An arginine on one of the target's strands meets a lysine, an aspartate and an asparagine from the starting binder, all at once. The target is a DUF4881 domain-containing protein from Bryobacterales, possibly a single domain of it, and the binder is a helical minibinder of 83 residues. Nothing here is measured in a lab: structures and outcomes alike come from computational prediction.

Target sequence: MGTMKAGRLYLLAAAWGMVLAGCSGFGRVEQGQVIAYDRARGLVTIIADSNYKDPANPRFDVLPPITLRVPRNRAEMGPEPEAGRLLALNWRVGEAVVFDPATESLRRIPIAVMDVQLNVARDDVRLRGRAFPVVDRASATVTVLLPRQRAIVTFRPPEECFGWPEDTWKVGDEIRYYYKDPSQALRLMNVSKTELGGTKS

Starting binder: MSKEKKIYKKAFKKLFKFLKKNKKELKKFVKSQGYDPKTITKDEFKNVLKDFLLLNDDEGAELMSREEFLEDLTSEVYYKLIK

The predicted pose of the binder on its target:
């Protein structure tokens, strides 16, 4: 039922947009994973979610990244986003996809999956007192939280990956915003930190 | 009536019907944002409604960028569905 609540949320998003196509001055919406957040300059960079209507299966595969200014009015902005670089993890085939900021491209990383814990709710006891990702150099493993898939995954990446920043393995917050100027959000929500009223995940 | 005014009226009616159909979820969202539906003010509700639409309805979120539409819809929903 936790994924049903997220699914019900997107089922409520009715597509009646052709009625509005002829109206000038309307804003537009976008959604994606935050890969960088410059708080001092109020700039956020995302990889758009090309599959945002399926909340369990986001697809952060749209390049180039989009950089935009957060709303000038703080009342139009939700909780500040946390950036990450882990865009996908397929534990069935043993592959992670990460964002490489130096080349502004996606890197596909073969991984050896060692453990998958499923049905991890936002308030799950398995998350209490824990920070993700966990990089364990002694065992050569990385443990990540995949919030949209509601999973904790432990895997062994190639040895070279242990020289990379730890946020390589973090799923950044997903934001949703509307704009008229593509470089300036008018209102911005942190989808990852937003709860629906009266419902548990 | 201009084309824009006809589109506005049609969009308003459709969006109000959507919110009426999902009144229970809207009230749950109001509570999740820290408000009591019985005591929430219209101004507080306007901000909550913007978030609800942004999260749930692409076209509704786009309509909320128009000040006149936002004020009209907020008033109608607040007085007819929340109060």
């Amino acid at each position: 039922m936790g994924t049903m609540k997220a699914g019900r949320l997107y089922l409520l998003a009715a597509a009646w947009g052709m009625v509005l196509a002829g109206c000038s001055g309307f804003g537009r919406v976008e959604q994606g994973q935050v890969i960088a957040y410059d708080r001092a300059r109020g700039l956020v960079t995302i990889i758009a979610d090309s599959n945002y209507k399926d909340p369990a299966n986001p697809r952060f595969d749209v390049l180039p990244p989009i950089t935009l200014r957060v709303p000038r009015n703080r009342a139009e902005m939700g909780p500040e986003p946390e950036a990450g670089r882990l865009l996908a993890l397929n534990w069935r085939v043993g592959e992670a996809v990460v964002f490489d900021p130096a080349t502004e491209s996606l890197r596909r990383i073969p991984i050896a999956v060692m453990d998958v814990q499923l049905n991890v709710a936002r308030d799950d006891v398995r998350l209490r007192g824990r920070a993700f990702p966990v990089v364990d150099r002694a065992s050569a493993t990385v443990t990540v939280l995949l919030p949209r898939q509601r999973a904790i995954v432990t895997f062994r990446p190639p040895e070279e990956c242990f020289g990379w920043p730890e946020d390589t393995w973090k799923v950044g917050d997903e934001i949703r915003y509307y704009y008229k100027d593509p470089s300036q959000a008018l209102r911005l929500m942190n989808v990852s930190k937003t709860e629906l009223g009266g419902t548990k995940s | 009536m201009s084309k824009e005014k006809k589109i506005y009226k049609k969009a308003f009616k459709k969006l109000f019907k959507f919110l009426k159909k999902n009144k229970k979820e809207l009230k749950k969202f109001v509570k999740s944002q820290g408000y009591d539906p019985k005591t929430i003010t219209k101004d507080e509700f306007k901000n909550v409604l913007k978030d609800f639409l942004l999260l749930n309805d692409d076209e509704g979120a786009e309509l909320m960028s128009r000040e006149e539409f936002l004020e009209d819809l907020t008033s109608e929903v607040y007085y007819k569905l929340i109060k």

That arginine is the target's Arg187. Binder helix 2 lies against it and the neighbouring strand bearing Arg176, while helices 1 and 3 reach target residues such as Trp16. All edits are in the binder, and each variant is built on and compared with the best design so far.

S32Y replaces a helix 1 serine that hydrogen-bonds to the backbone of the target's Glu195. The variant ranks worse. It has no reliable placement on the target, perhaps because a large ring fits poorly so near the loop backbone.

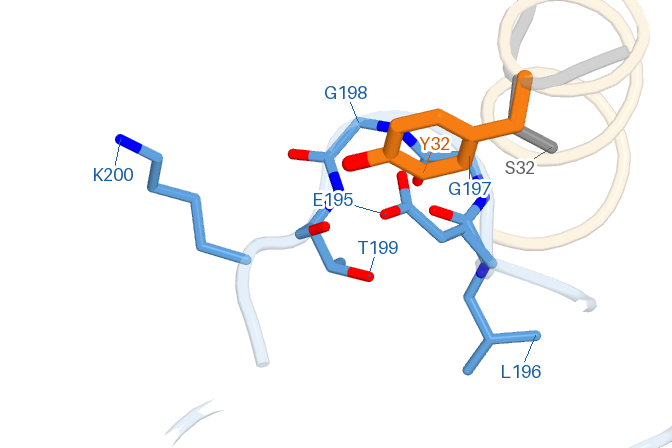
S32Y, overlaid on the earlier pose near target Glu195 to Lys200, with the old side chain gray, the new one orange and the target blue. Only one of the repeated predictions is pictured each time, with dashes for its possible hydrogen bonds; the description keeps to bonds found in a majority of the models.

K50M changes a helix 2 lysine that forms a salt bridge with the target's Glu76 and lies against the like-charged Arg187. Predicted binding is weaker. The docking becomes uncertain; methionine keeps the length, so the lysine's charged tip may be useful despite the nearby arginine.

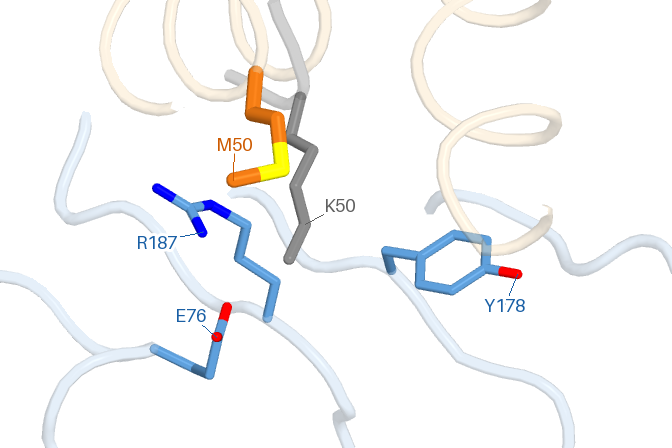
K50M beside target Glu76, Tyr178 and Arg187.

F29Y and D51G come together. Binder Phe29 rests on the target's Leu196, and Asp51 pairs with Arg187 while touching Met189. This variant ranks worse, with no dependable pose. Glycine removes those contacts and can loosen a helix, but the added hydroxyl at position 29 could also be responsible.

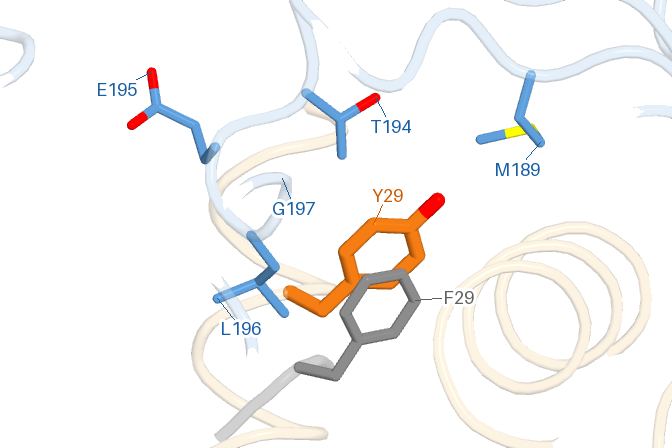
F29Y with target Met189 and Thr194 to Gly197.

F52Y alters a binder residue with no stable target contact, and E59Y replaces one lying against the target's Trp16, Gly17 and Leu20. The pair is predicted to bind more tightly and is carried forward. Neither tyrosine makes a lasting contact, so the gain has no direct explanation. The binder shifts, losing some helix 1 contacts with target Trp16 and Leu12, while its Leu54 reaches Val29 and its Asp57 pairs with Arg176.

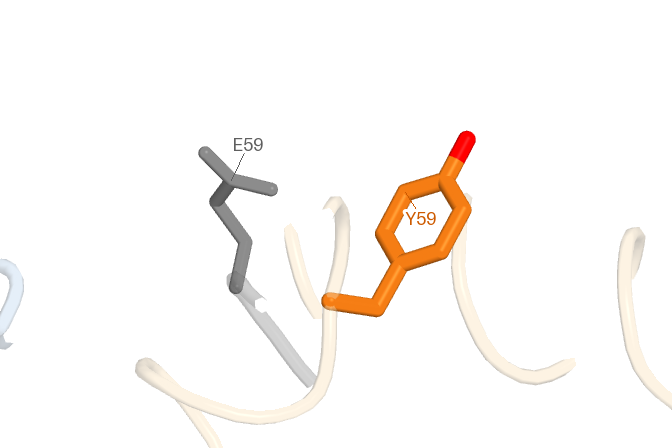
E59Y, with the old binder overlaid on the new pose and no target residue near enough to draw.

L55V shortens a helix 2 leucine that sits against the target's Met189 and Leu196. The variant ranks far worse. No clear binding mode emerges, plausibly because valine has less reach and is less comfortable in a helix.

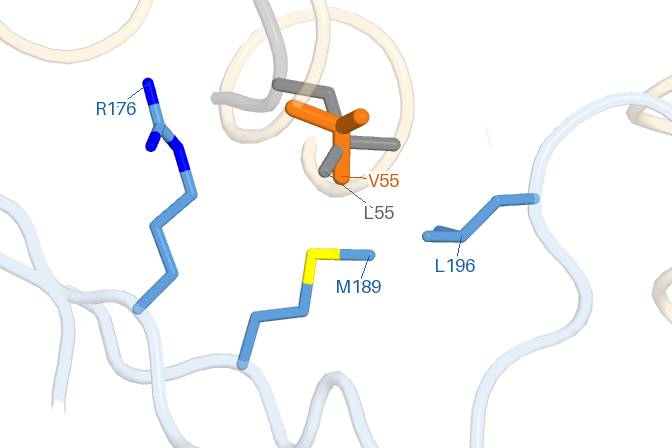
L55V, overlaid on the earlier pose, with target Arg176, Met189 and Leu196.

S32V, K50Y and M64Y change the serine bonded to the target's Glu195, the lysine paired with Glu76, and a methionine touching Tyr178 and Arg187. Predicted binding is much weaker, and the complex is poorly defined. Positions 32 and 50 each fared worse when edited alone, but the three effects cannot be separated here.

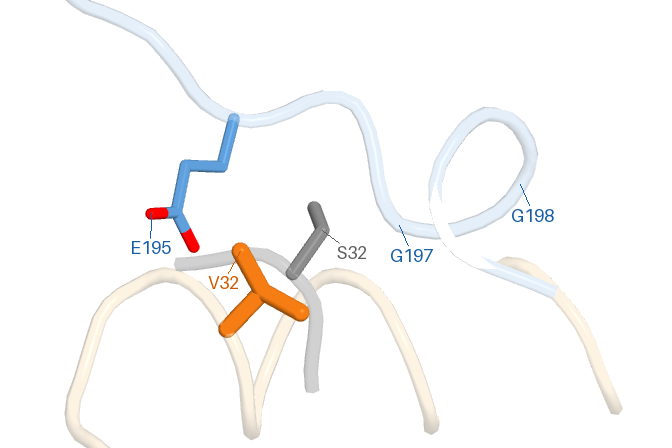
S32V near target Glu195, Gly197 and Gly198.

L55Q puts a polar amide in place of the leucine on the target's Met189 and Leu196. It ranks worse, again without a trustworthy pose. Taken with the valine result, this suggests that the patch prefers both leucine's reach and its nonpolar surface.

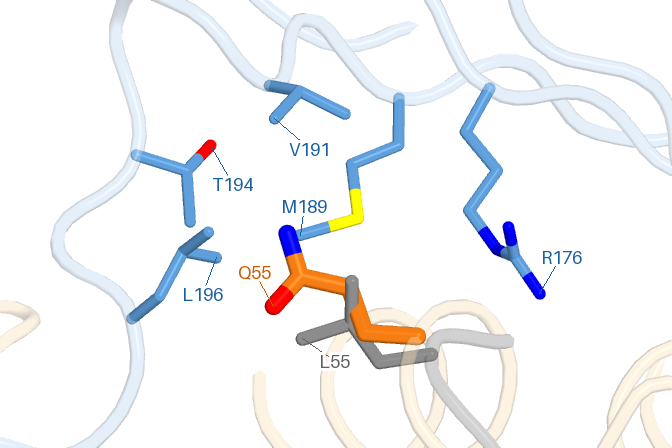
L55Q, overlaid on the earlier pose, among target Arg176, Met189, Val191, Thr194 and Leu196.

N47Y and L54F both enlarge helix 2 residues. Asn47 hydrogen-bonds to the target's Arg187; Leu54 nestles among Val29, Arg176, Tyr177 and Tyr178, with its backbone bonded to Arg176. The result ranks far worse. The binder has no well-defined position, which could reflect crowding at 54, loss of the amide at 47, or both.

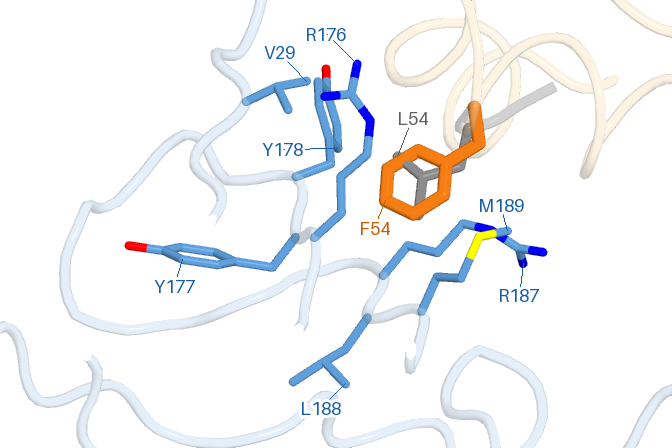
L54F among target Val29, Arg176 to Tyr178 and Arg187 to Met189.

D51N, E62Q and S65D rearrange the binder's acidic groups. Asp51 pairs with the target's Arg187, Glu62 rests on Phe26, and Ser65 only grazes Tyr178 and Lys180. Tighter binding is predicted, and all three edits stay. In a shifted pose, Asn51 hydrogen-bonds to Arg187 and still touches Met189, so a charge seems dispensable there. Gln62 bonds to the backbone of target Gly27 and leans on Tyr178. Asp65 hydrogen-bonds to Tyr178 and forms a salt bridge with Lys180. An acid suits those partners, though no single edit can take the credit.

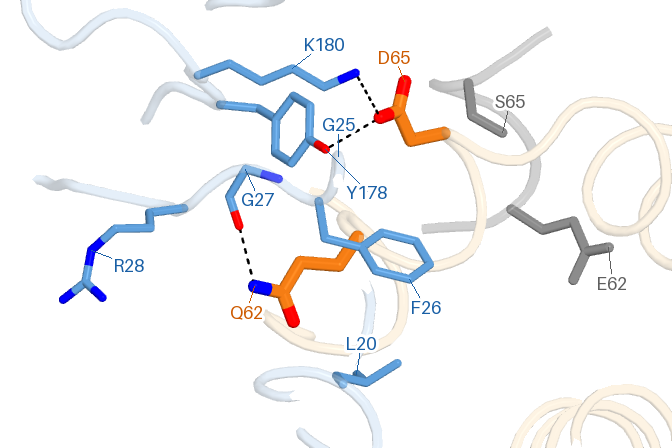
S65D and E62Q with target Leu20, Gly25 to Arg28, Tyr178 and Lys180.

L54A trims the leucine now surrounded by the target's Val29, Arg176, Tyr177 and Arg187 to Met189, while L63F enlarges one touching Leu20. Together they rank far worse. The modelled placement is unreliable; alanine probably leaves a hollow against the strands, although the new ring may contribute.

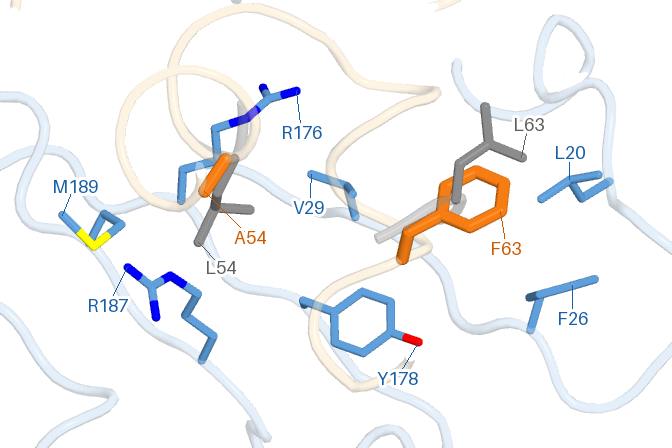
L54A and L63F with target Leu20, Phe26, Val29, Arg176, Tyr178, Arg187 and Met189.

V77A shrinks a helix 4 residue that has no regular contact with the target. The ranking is about the same, and the edit is not kept. Alanine also stays out of the interface, and a shift in pose trades contacts elsewhere for no net benefit.

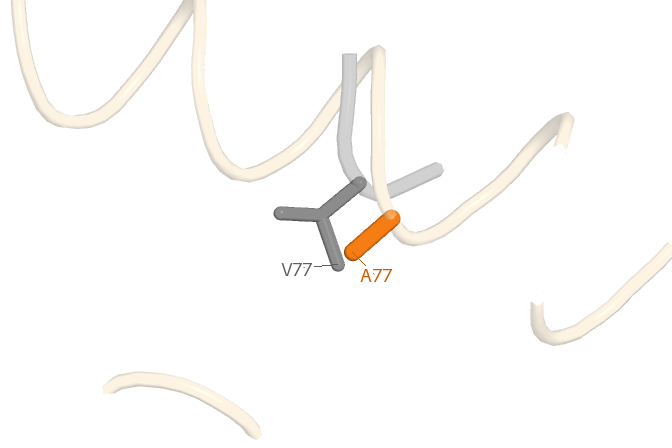
V77A, with no target residue close enough to show.

E25A removes a helix 1 glutamate that just brushes the target's Lys5 and Leu196 to Gly198. This variant is predicted to bind much more tightly and becomes the best design so far. Ala25 sits against target Gly197 and Thr199. As the pose shifts, binder Phe18 and Asn22 also meet Thr199, Lys21 bonds to the backbone of Ser201, and helix 1 contacts with Trp16 and Leu9 disappear. The likely reason is that a small, uncharged side chain lets the glycine-rich loop lie close along the helix.

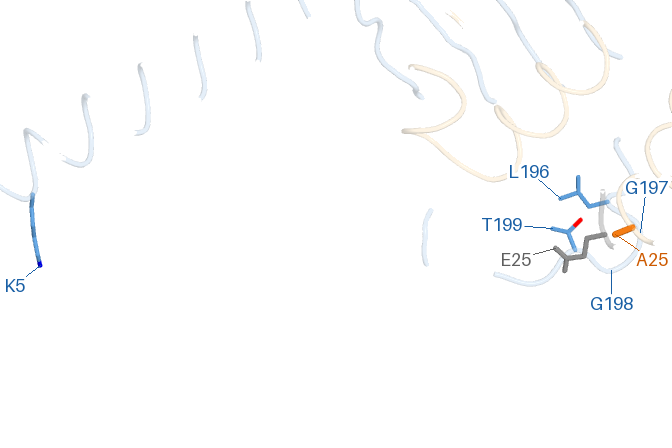
E25A beside target Lys5 and Leu196 to Thr199.

F18Y, N47Y and L54W introduce larger side chains. Phe18 touches the target's Thr199 and Ser201, Asn47 bonds to Arg187 and the Ala75 backbone, and Leu54 fills its place on the strands. The variant ranks far worse and yields no credible docking. Every replacement at 54 has accompanied a large drop, hinting at a tight size requirement, but none is tested alone.

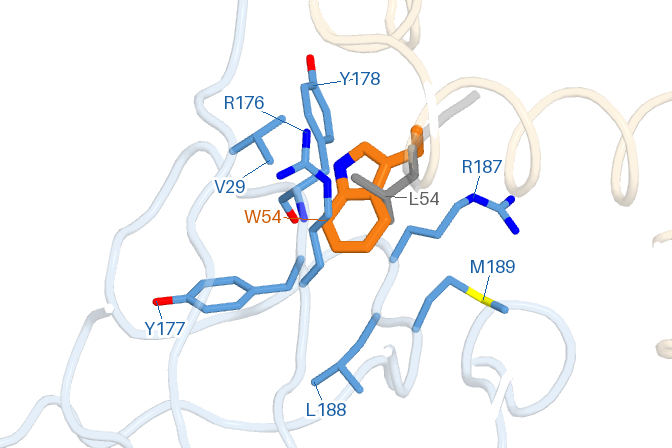
L54W, overlaid on the earlier pose, among target Val29, Arg176 to Tyr178 and Arg187 to Met189.

F18W and Y52T change two binder residues touching the target's Thr199, to which the tyrosine also hydrogen-bonds; A61V enlarges one that only skims Val29 and Tyr178. Much weaker binding is predicted. Val61 settles against both those residues, but Trp18 and Thr52 hold no stable contact, and binder Lys21 and Asn22 lose their bonds to the target's tail as the pose moves. Losing that stretch probably outweighs the added packing.

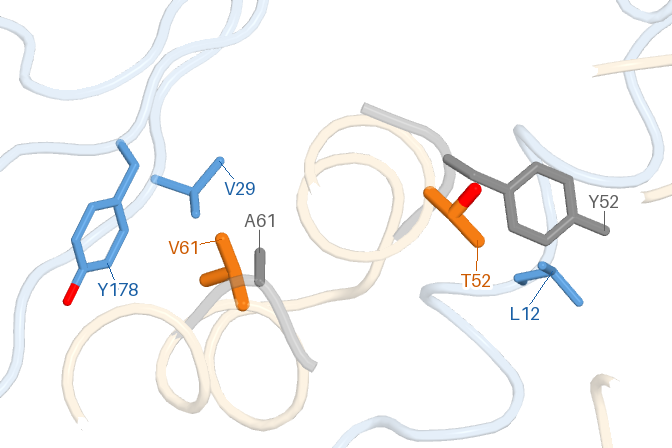
A61V and Y52T, with the old binder overlaid on the new pose, near target Leu12, Val29 and Tyr178.

A25E restores glutamate where alanine touches the target's Gly197 and Thr199, and R66F replaces a loop arginine lying on Gly25 and Phe26. This pair ranks far worse. Phe66 still meets target Phe26, but Glu25 only grazes Leu196, and the shifted helix 1 loses contacts with Thr199 and Ser201. That mirrors E25A and points to position 25, without clearing R66F.

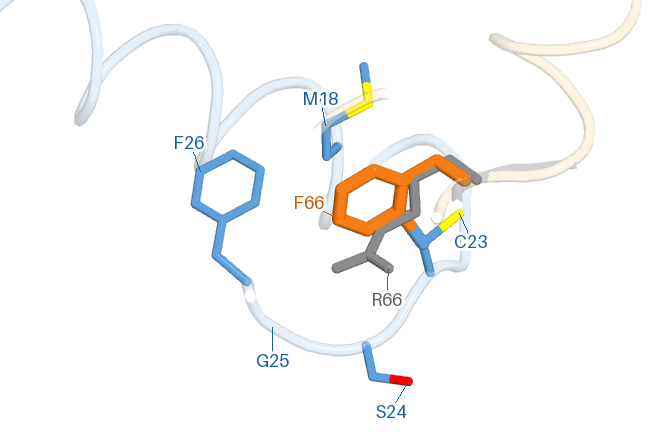
R66F, with the old binder overlaid on the new pose, near target Met18 and Cys23 to Phe26.

K50A shortens the lysine beside the target's Arg187, and M64L changes a residue that now has no consistent target contact. The variant is predicted to bind more weakly. Ala50 still touches Arg187 and Leu64 reaches Tyr178, but binder Gln62 loses Gly27 and Tyr178, and Ala25 loses Gly197. The lysine was no longer paired with Glu76 in the best design so far, so that salt bridge cannot explain this drop.

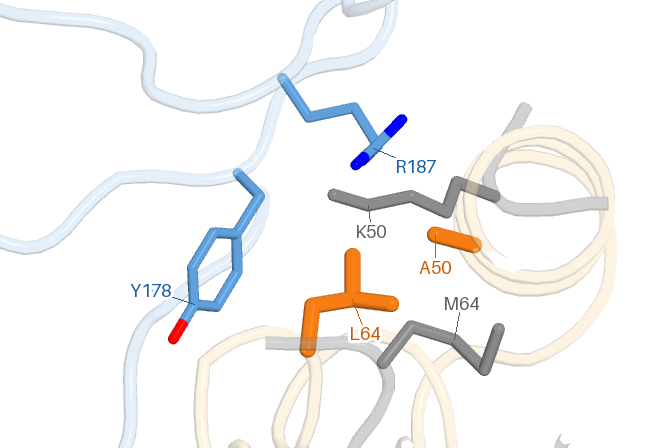
K50A and M64L beside target Tyr178 and Arg187.

A11G and L73I edit helices 1 and 4 at positions without steady target contacts. Predicted binding is essentially unchanged, and neither edit is kept. The new residues also stay clear of the target, and an added contact between binder Leu54 and target Tyr178 brings no evident gain.

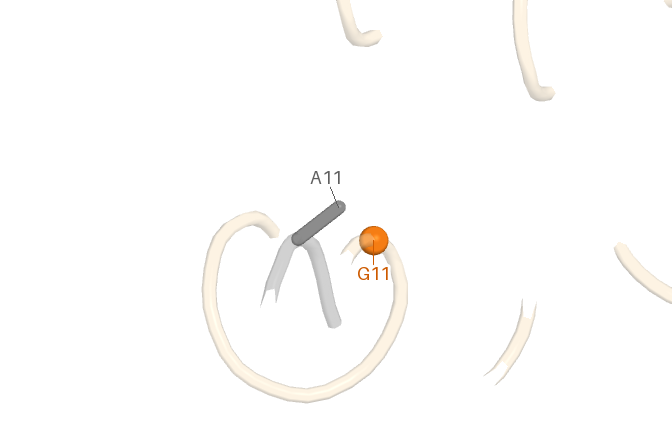
A11G, with no target residue within drawing distance.

The best design overall is the E25A variant, which also carries D51N, F52Y, E59Y, E62Q and S65D. It ranks far better than the start, and its interface is predicted with confidence.

Final binder: MSKEKKIYKKAFKKLFKFLKKNKKALKKFVKSQGYDPKTITKDEFKNVLKNYLLLNDDYGAQLMDREEFLEDLTSEVYYKLIK

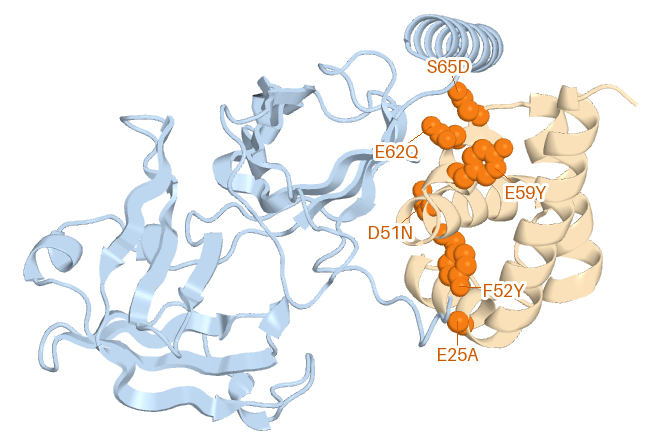
The final complex, with the target pale blue, the binder pale orange and side chains that differ from the start as orange spheres.

The predictions favor a binder centred on two leucines: Leu54 against the target's Val29, Arg176, Tyr177, Arg187 and Met189, and Leu55 on the nonpolar patch around Met189 and Leu196. Polar partners surround them in the model, with binder Asn47 and Asn51 bonding to Arg187, Asp58 to Arg176, Gln62 to the Gly27 backbone, and Asp65 to Tyr178 and Lys180.

Along the target's tail, the clearest preference is for a small, neutral residue at binder position 25, with Phe18, Lys21, Asn22 and Tyr52 holding Thr199 to Ser201 and Phe29 covering Leu196. Lysine at 50 and serine at 32 fare better than the replacements tried, though the final contacts do not explain why. The predictions disfavor glutamate at 25, a shorter or polar residue at 55 and, on the evidence of combined edits only, either a ring or an alanine at 54.